The target is a DUF370 domain-containing protein from Chloroflexota.

Target sequence: MADRTELVHVGFDNSLALNRVIAVAAPTSAPVKRMVQRGKQQERVIDLTSGRRTKAVVVLEDDWVALIAITPETFASRVASIRQASDAAA

Starting minibinder: QNSSDDFKLLRGMMEVYRRAMENPGSYKKLRDDFIREQAKKFGMSEDEVREYFSAFKVVDYQAAVERLLAKLQ

A model of the two together, with the target as the first chain:
Amino acid sequence: MADRTELVHVGFDNSLALNRVIAVAAPTSAPVKRMVQRGKQQERVIDLTSGRRTKAVVVLEDDWVALIAITPETFASRVASIRQASDAAA
Amino acid sequence: QNSSDDFKLLRGMMEVYRRAMENPGSYKKLRDDFIREQAKKFGMSEDEVREYFSAFKVVDYQAAVERLLAKLQ
């Protein structure tokens, strides 16, 4: 069975395709700030905050980063729930 | 390029967790070996590589590994 794309809701009617996601982090640490700054310079930033405060940064494939308005803990919890459900169905 | 190295490091961290799913007791060794290897490969200190483990939650496998390790006490 080919992989199914699942969506992770990140608030304000925004979603990310889970199969493109590598990691999530708070926006505050040095390596995260560096990746966001580099992404801005390379025009590889997706702003999914809908104008709200950025609460997490999601690292995507192909050197993209996304800015989201839910916390890293909330995002990671949603991903873990999807992964557990997917593993059980396999 | 620096952004490519950061992304390669994060993908490698995911592989550490994937391997640890197969044998959770091996997690610490896999992580420590990975940290040493990446520090040498990218010219970083081991503490700089550890910062990635503390800063990022890798979405595949990490939560499952952490739950399995908690069960091992």
């Amino acid at each position: 069975m080919a992989d199914r794309t699942e969506l992770v809701h990140v608030g304000f009617d925004n979603s990310l395709a889970l199969n493109r996601v590598i990691a999530v982090a708070a926006p505050t640490s040095a390596p995260v700030k560096r990746m966001v700054q580099r992404g801005k310079q390379q025009e590889r930033v997706i702003d999914l905050t809908s104008g709200r405060r950025t609460k997490a940064v999601v690292v995507l494939e192909d050197d993209w980063v996304a800015l989201i308005a839910i916390t890293p803990e909330t995002f990671a919890s949603r991903v873990a729930s999807i992964r557990q459900a997917s593993d059980a169905a396999a | 390029q620096n952004s490519s190295d950061d992304f390669k490091l994060l993908r490698g961290m995911m592989e550490v967790y994937r391997r640890a799913m197969e044998n959770p007791g091996s997690y610490k060794k896999l992580r420590d070996d990975f940290i040493r290897e990446q520090a040498k490969k990218f010219g970083m200190s081991e503490d700089e590589v550890r910062e990635y483990f503390s800063a990022f939650k890798v979405v595949d496998y990490q939560a499952a590994v952490e739950r399995l390790l908690a069960k091992l006490q």

All structures and binding effects described here are computed predictions, not measurements.

## Trial 1: Val59

Problem: Would changing binder valine 59 to tryptophan give a better binder?

Solution: No, it is predicted to bind worse. In a binder loop, Val59 rests against target Val21, Ile22 and Ala23 and makes a backbone hydrogen bond with Ile22. Tryptophan retains only the Ala23 contact, probably because its bulk holds the backbones apart. The starting design remains the baseline.

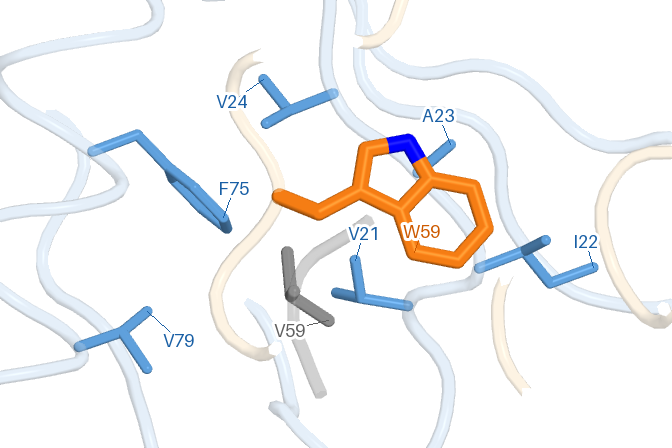
Valine 59 (gray) to tryptophan (orange), with target residues in blue, including Val21, Ile22 and Ala23. Throughout, dashed lines are the polar contacts of just the one model drawn; some don't hold up in repeat predictions, and the text doesn't count them.

## Trial 2: Asp60

Problem: In which direction does changing binder aspartate 60 to threonine push binding?

Solution: Downward, by prediction. This loop aspartate forms a salt bridge with target Arg83, whereas neutral threonine only grazes Arg83 and Val21. Binder Val59 also trades packing against target Ile22 for Phe75. The lost charge pair is a likely cause, and aspartate stays.

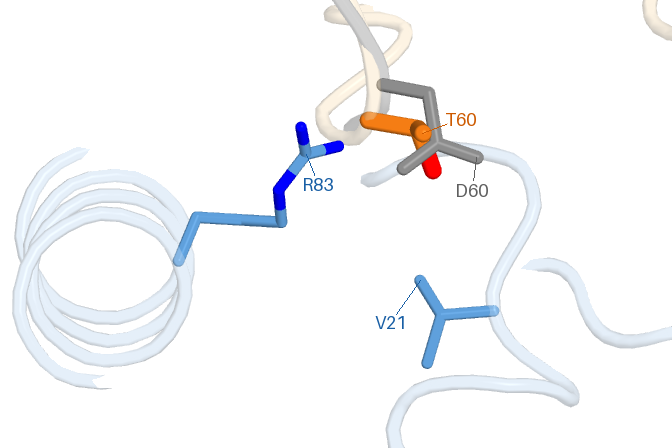
Aspartate 60 to threonine, with target Val21 and Arg83.

## Trial 3: Glu51

Problem: Changing binder glutamate 51 to tyrosine improves on the baseline. Agree or disagree?

Solution: Disagree; predicted binding is about equal. Both side chains reach target Pro31 from the binder's third helix, and tyrosine adds target Ser29. Elsewhere, binder Ser3 gains a hydrogen bond to target Arg38, while binder Asp6 switches its salt bridge from target Arg38 to Arg34. The substitution is dropped.

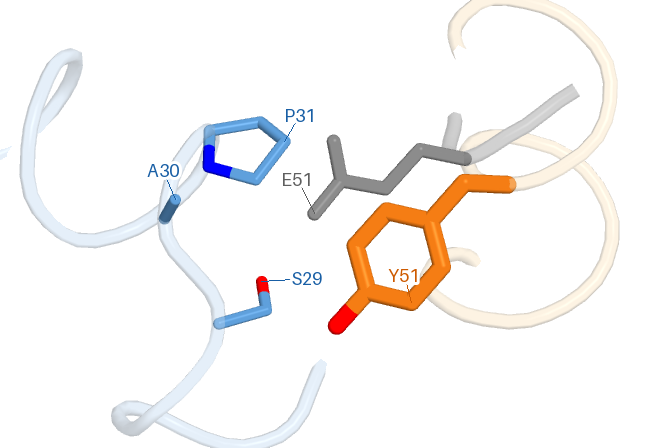
Glutamate 51 to tyrosine, with target Ser29, Ala30 and Pro31.

## Trial 4: Val58

Problem: Does changing binder valine 58 to isoleucine affect binding?

Solution: It seems to: modelled binding improves. Both residues only brush target Ile22 and Ala23, so the contacts do not explain the gain. The larger branched side chain may help support its loop. Ile58 joins the baseline.

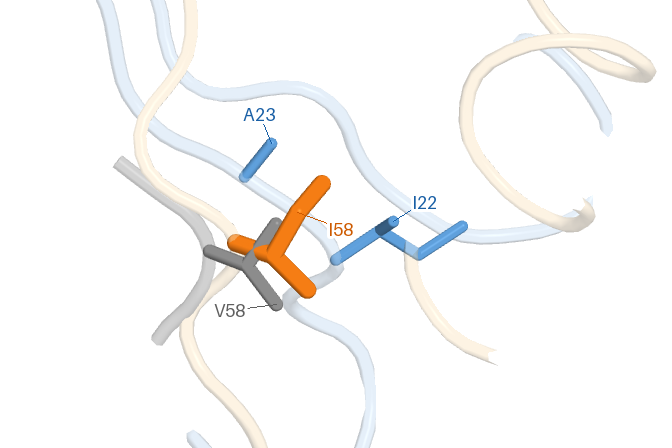
Valine 58 to isoleucine, with target Ile22 and Ala23.

## Trial 5: Ser3

Problem: With serine 3 changed to alanine, is the binder better, worse or the same?

Solution: The same, as computed. Serine, in the binder's first helix, lightly touches target Asp63, while alanine lies against target Arg38. The hydroxyl appears dispensable, but removing it offers no advantage, so serine stays.

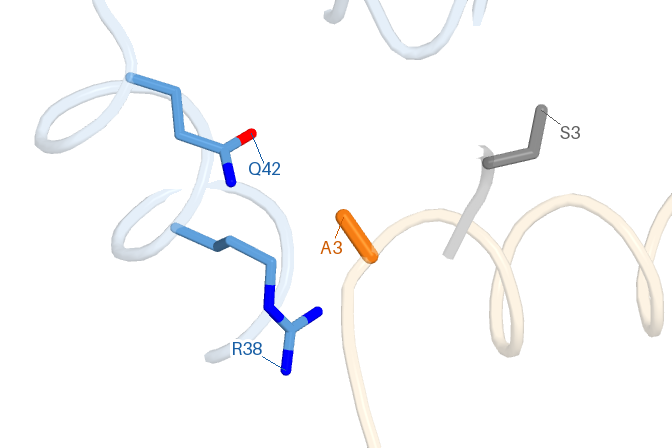
Serine 3 to alanine, with the old binder overlaid on the new pose beside target Arg38 and Gln42.

## Trial 6: Lys57

Problem: Would changing binder lysine 57 to glutamate yield a better binder?

Solution: No, predicted binding is far worse. This loop position keeps its backbone hydrogen bond with target Val24 but stops packing against target Ala76. Binder Val59 loses a backbone hydrogen bond to target Arg83, although binder Gln1 gains one to target Arg38. A less firmly anchored loop may explain the drop. Lysine stays.

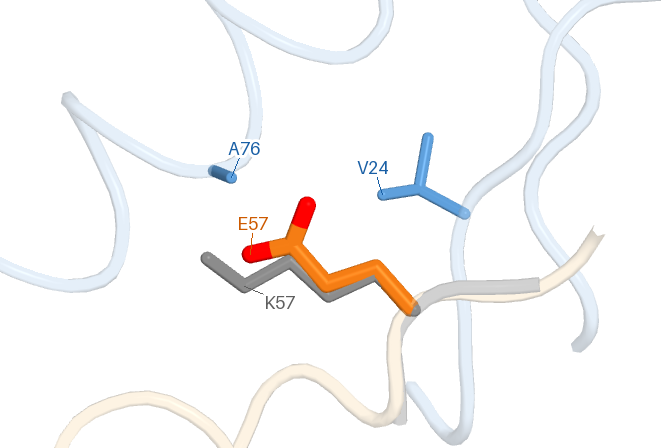
Lysine 57 to glutamate, with target Val24 and Ala76.

## Trial 7: Met14

Problem: Which way does changing binder methionine 14 to arginine move binding?

Solution: Upward, in the prediction. Methionine, on the binder's first helix, has no consistent target partner. Arginine forms a salt bridge with target Glu61, so its length and positive charge probably supply the benefit. Arg14 joins Ile58 in the baseline.

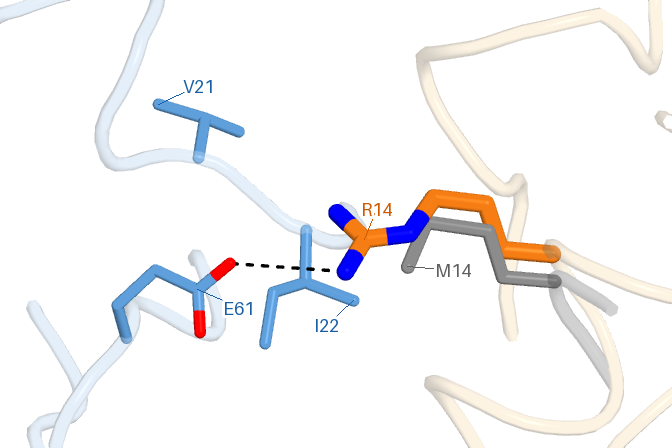
Methionine 14 to arginine, with target Val21, Ile22 and Glu61.

## Trial 8: Lys57

Problem: With Arg14 now in the binder, changing its lysine 57 to glutamate improves binding. Agree or disagree?

Solution: Disagree; computed binding is about equal. The backbone hydrogen bond with target Val24 survives again, and this time no contact is lost. The earlier penalty therefore seems to depend on the surrounding design rather than on charge reversal alone. Lysine is retained.

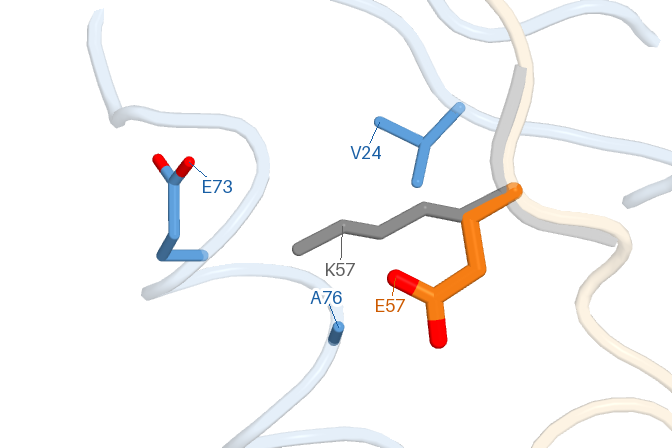
Lysine 57 to glutamate, with target Val24, Glu73 and Ala76.

## Trial 9: Asp60

Problem: Does changing binder aspartate 60 to glycine alter binding?

Solution: It seems to: predicted binding weakens. Target Arg83 loses both its salt bridge to this position and its hydrogen bond to the backbone of binder Val59, though binder Lys57 gains contact with target Ala76. Glycine and threonine both lack the negative charge, suggesting that it matters here. Aspartate stays.

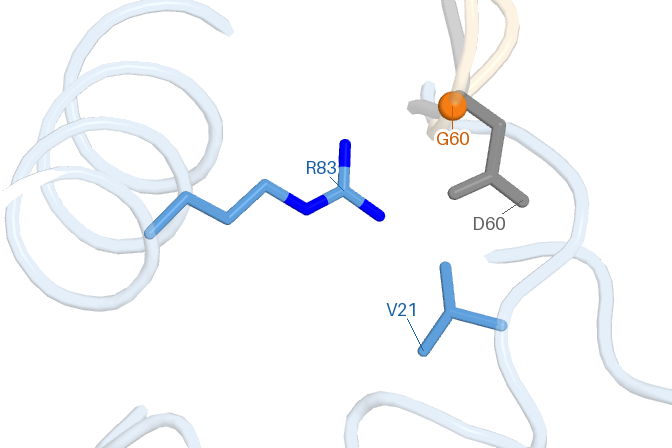
Aspartate 60 to glycine, with target Val21 and Arg83.

## Trial 10: Arg31

Problem: Does changing binder arginine 31 to lysine leave binding better, worse or the same?

Solution: The same, by prediction. Neither residue makes steady contact with the target from the binder's second helix, and the positive charge is conserved. The baseline stands.

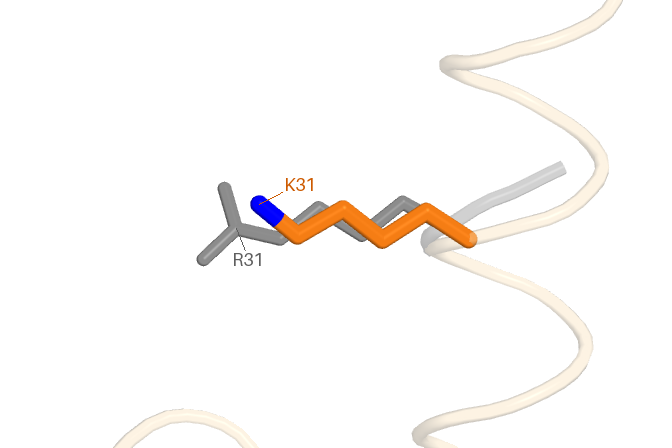
Arginine 31 to lysine, with no target residue near enough to show.

## Trial 11: Phe56

Problem: Would changing binder phenylalanine 56 to alanine make a better binder?

Solution: No, it is expected to bind worse. From the loop, the ring contacts target Ala23, Ala25, Pro31, Val32, Met35 and Val59. Alanine merely skims target Ala23, Val24 and Ala25, probably leaving that hydrophobic patch poorly covered. Binder Ser3 also loses target Arg38 and Gln42, and binder Phe7 loses target Trp64, while binder Ser4 gains a backbone hydrogen bond to target Asp63. Phenylalanine stays.

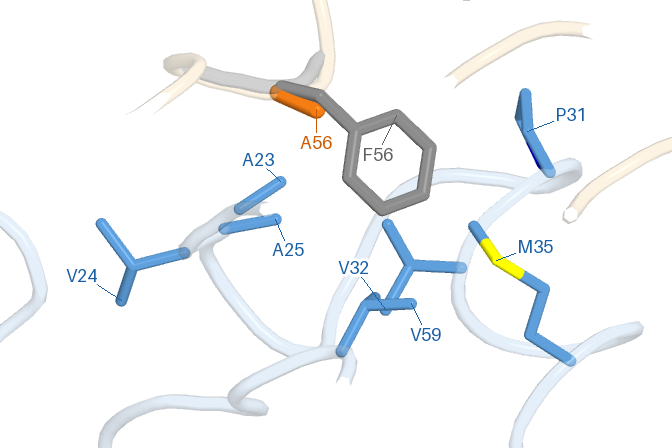
Phenylalanine 56 to alanine, with target residues including Ala23, Pro31, Val32 and Met35.

## Trial 12: Ser54

Problem: In which direction does changing binder serine 54 to threonine shift binding?

Solution: Neither; modelled binding stays put. This position in the binder's third helix has no lasting target contact before or after, so the extra methyl group presumably finds nothing there to cover. Serine is kept.

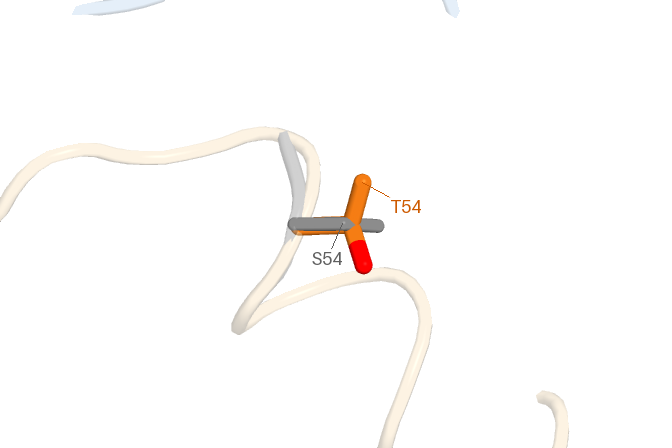
Serine 54 to threonine, with no target residue in drawing range.

## Trial 13: Leu69

Problem: Changing binder leucine 69 to isoleucine beats the baseline. Agree or disagree?

Solution: Disagree; the predictions are about level. Neither isomer engages the target from the binder's fourth helix. Elsewhere, binder Ser3 trades target Arg38 and Gln42 for Asp63, binder Ser4 meets target Arg38, and binder Asp6 pairs with target Arg34. These contacts appear readily exchanged. Leucine stays.

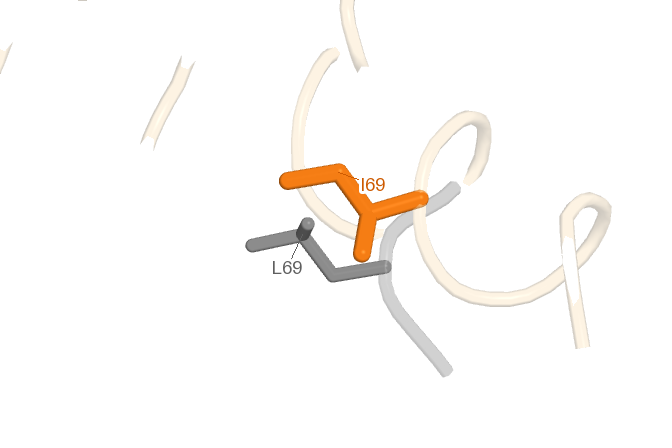
Leucine 69 to isoleucine, with no target residue close enough to draw.

## Trial 14: Arg14

Problem: Does changing binder arginine 14 to tyrosine influence binding?

Solution: It seems to: computed binding weakens greatly. Neutral tyrosine cannot replace the salt bridge with target Glu61 and finds no steady partner. Hydrogen bonds from binder Ser3 to target Gln42 and binder Val59 to target Arg83 also disappear, though binder Lys57 gains target Ala76. Together with the methionine comparison, this suggests that positive charge matters more than bulk. Arginine stays.

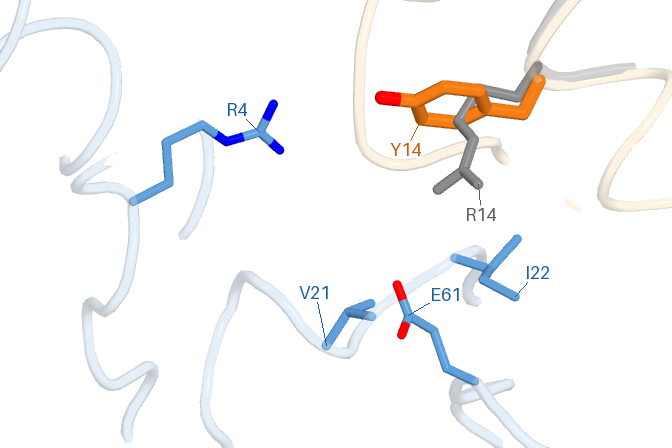
Arginine 14 to tyrosine, with target Arg4, Val21, Ile22 and Glu61.

## Trial 15: Arg11

Problem: Is binding better, worse or the same after changing binder arginine 11 to lysine?

Solution: The same, as modelled. Lysine preserves the salt bridge from the binder's first helix to target Glu61 and adds packing against target Ile22. Either positive side chain appears to serve, and the baseline keeps arginine.

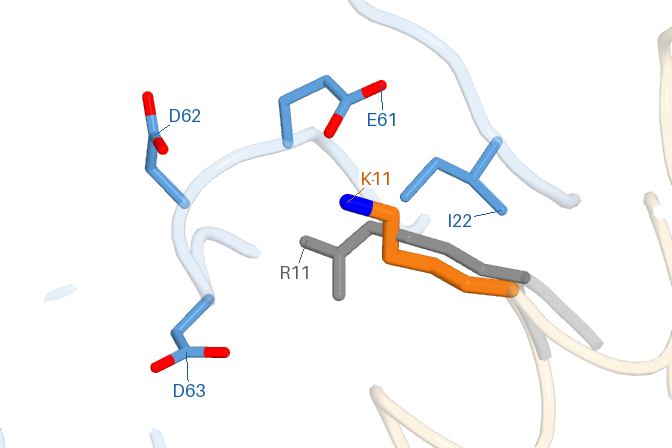
Arginine 11 to lysine, with target Ile22, Glu61, Asp62 and Asp63.

## Trial 16: Ser4

Problem: Would changing binder serine 4 to asparagine produce a better binder?

Solution: No, the prediction is an equivalent one. Both polar residues only graze target Asp63 from the binder's first helix. Binder Lys57 gains contact with target Ala76, and binder Ser3 loses its hydrogen bond to target Gln42. The substitution is set aside.

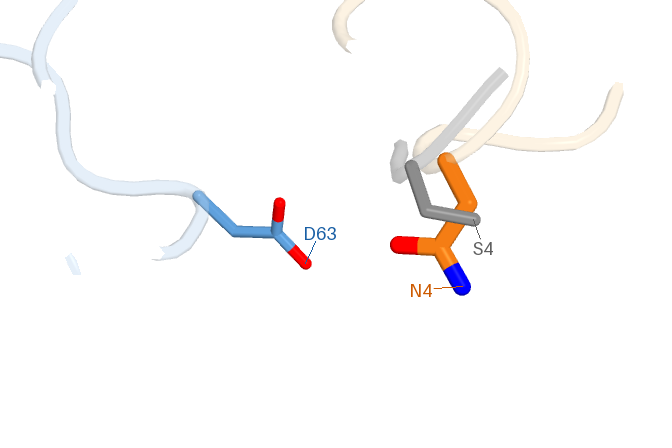
Serine 4 to asparagine, with target Asp63.

## Trial 17: Asn2

Problem: Which way does changing binder asparagine 2 to serine push binding?

Solution: Neither; predicted binding holds about steady. Just before the binder's first helix, serine turns a glancing contact with target Arg38 into a hydrogen bond. So near the chain's end, flexibility and competition from water may limit its value. Asparagine stays.

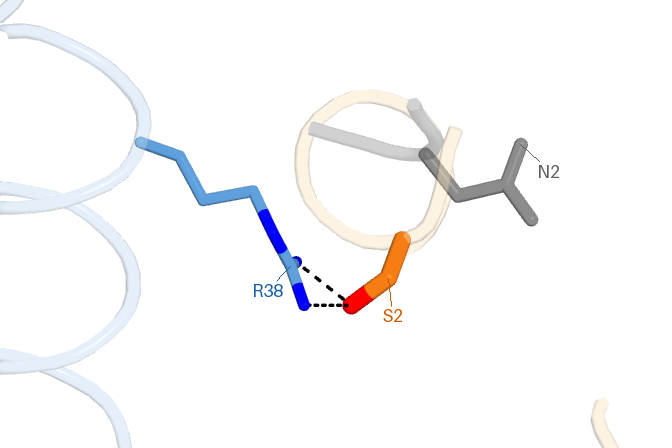
Asparagine 2 to serine, with target Arg38.

## What the predictions favor

The best design carries two substitutions, valine 58 to isoleucine and methionine 14 to arginine. It is predicted to bind far better than the start, with a confidently modelled interface.

Final sequence: QNSSDDFKLLRGMREVYRRAMENPGSYKKLRDDFIREQAKKFGMSEDEVREYFSAFKIVDYQAAVERLLAKLQ

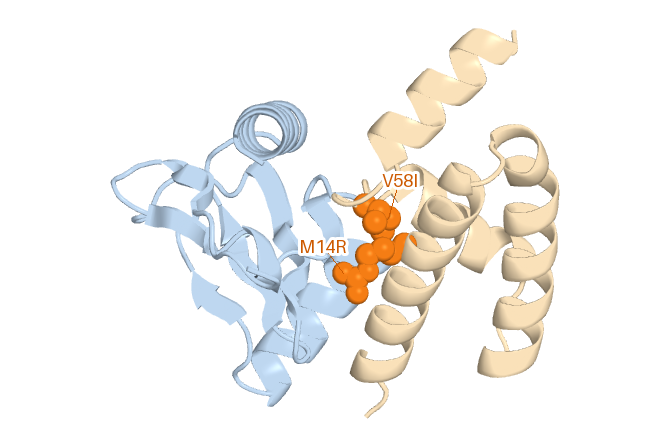
The final complex, with the target pale blue, the binder pale orange and the substituted side chains as orange spheres.

The predictions favor a binder loop lying along the target's strand, with binder positions 57 and 59 making backbone hydrogen bonds to target Val24 and Ile22. That loop needs a large hydrophobic side chain such as phenylalanine at 56 and a compact one such as valine at 59. Isoleucine is preferred to valine at 58.

Binder Phe7 and Leu10 add hydrophobic cover over target Met35 and Val59, binder Tyr52 meets target Pro31, and binder Asp6 pairs with target Arg38, although no trial tests these positions. Complementary charges complete the interface: the binder does best with aspartate at 60 facing target Arg83 and arginine at 14 facing target Glu61, which also accepts arginine or lysine from binder position 11.

For predicted binding, avoid tryptophan at binder position 59, alanine at 56, and loss of charge at 14 or 60. Glutamate at 57 is risky, being very costly in one baseline and neutral in another. The substitutions tried near the binder's amino terminus, and conservative swaps away from the target, make little difference.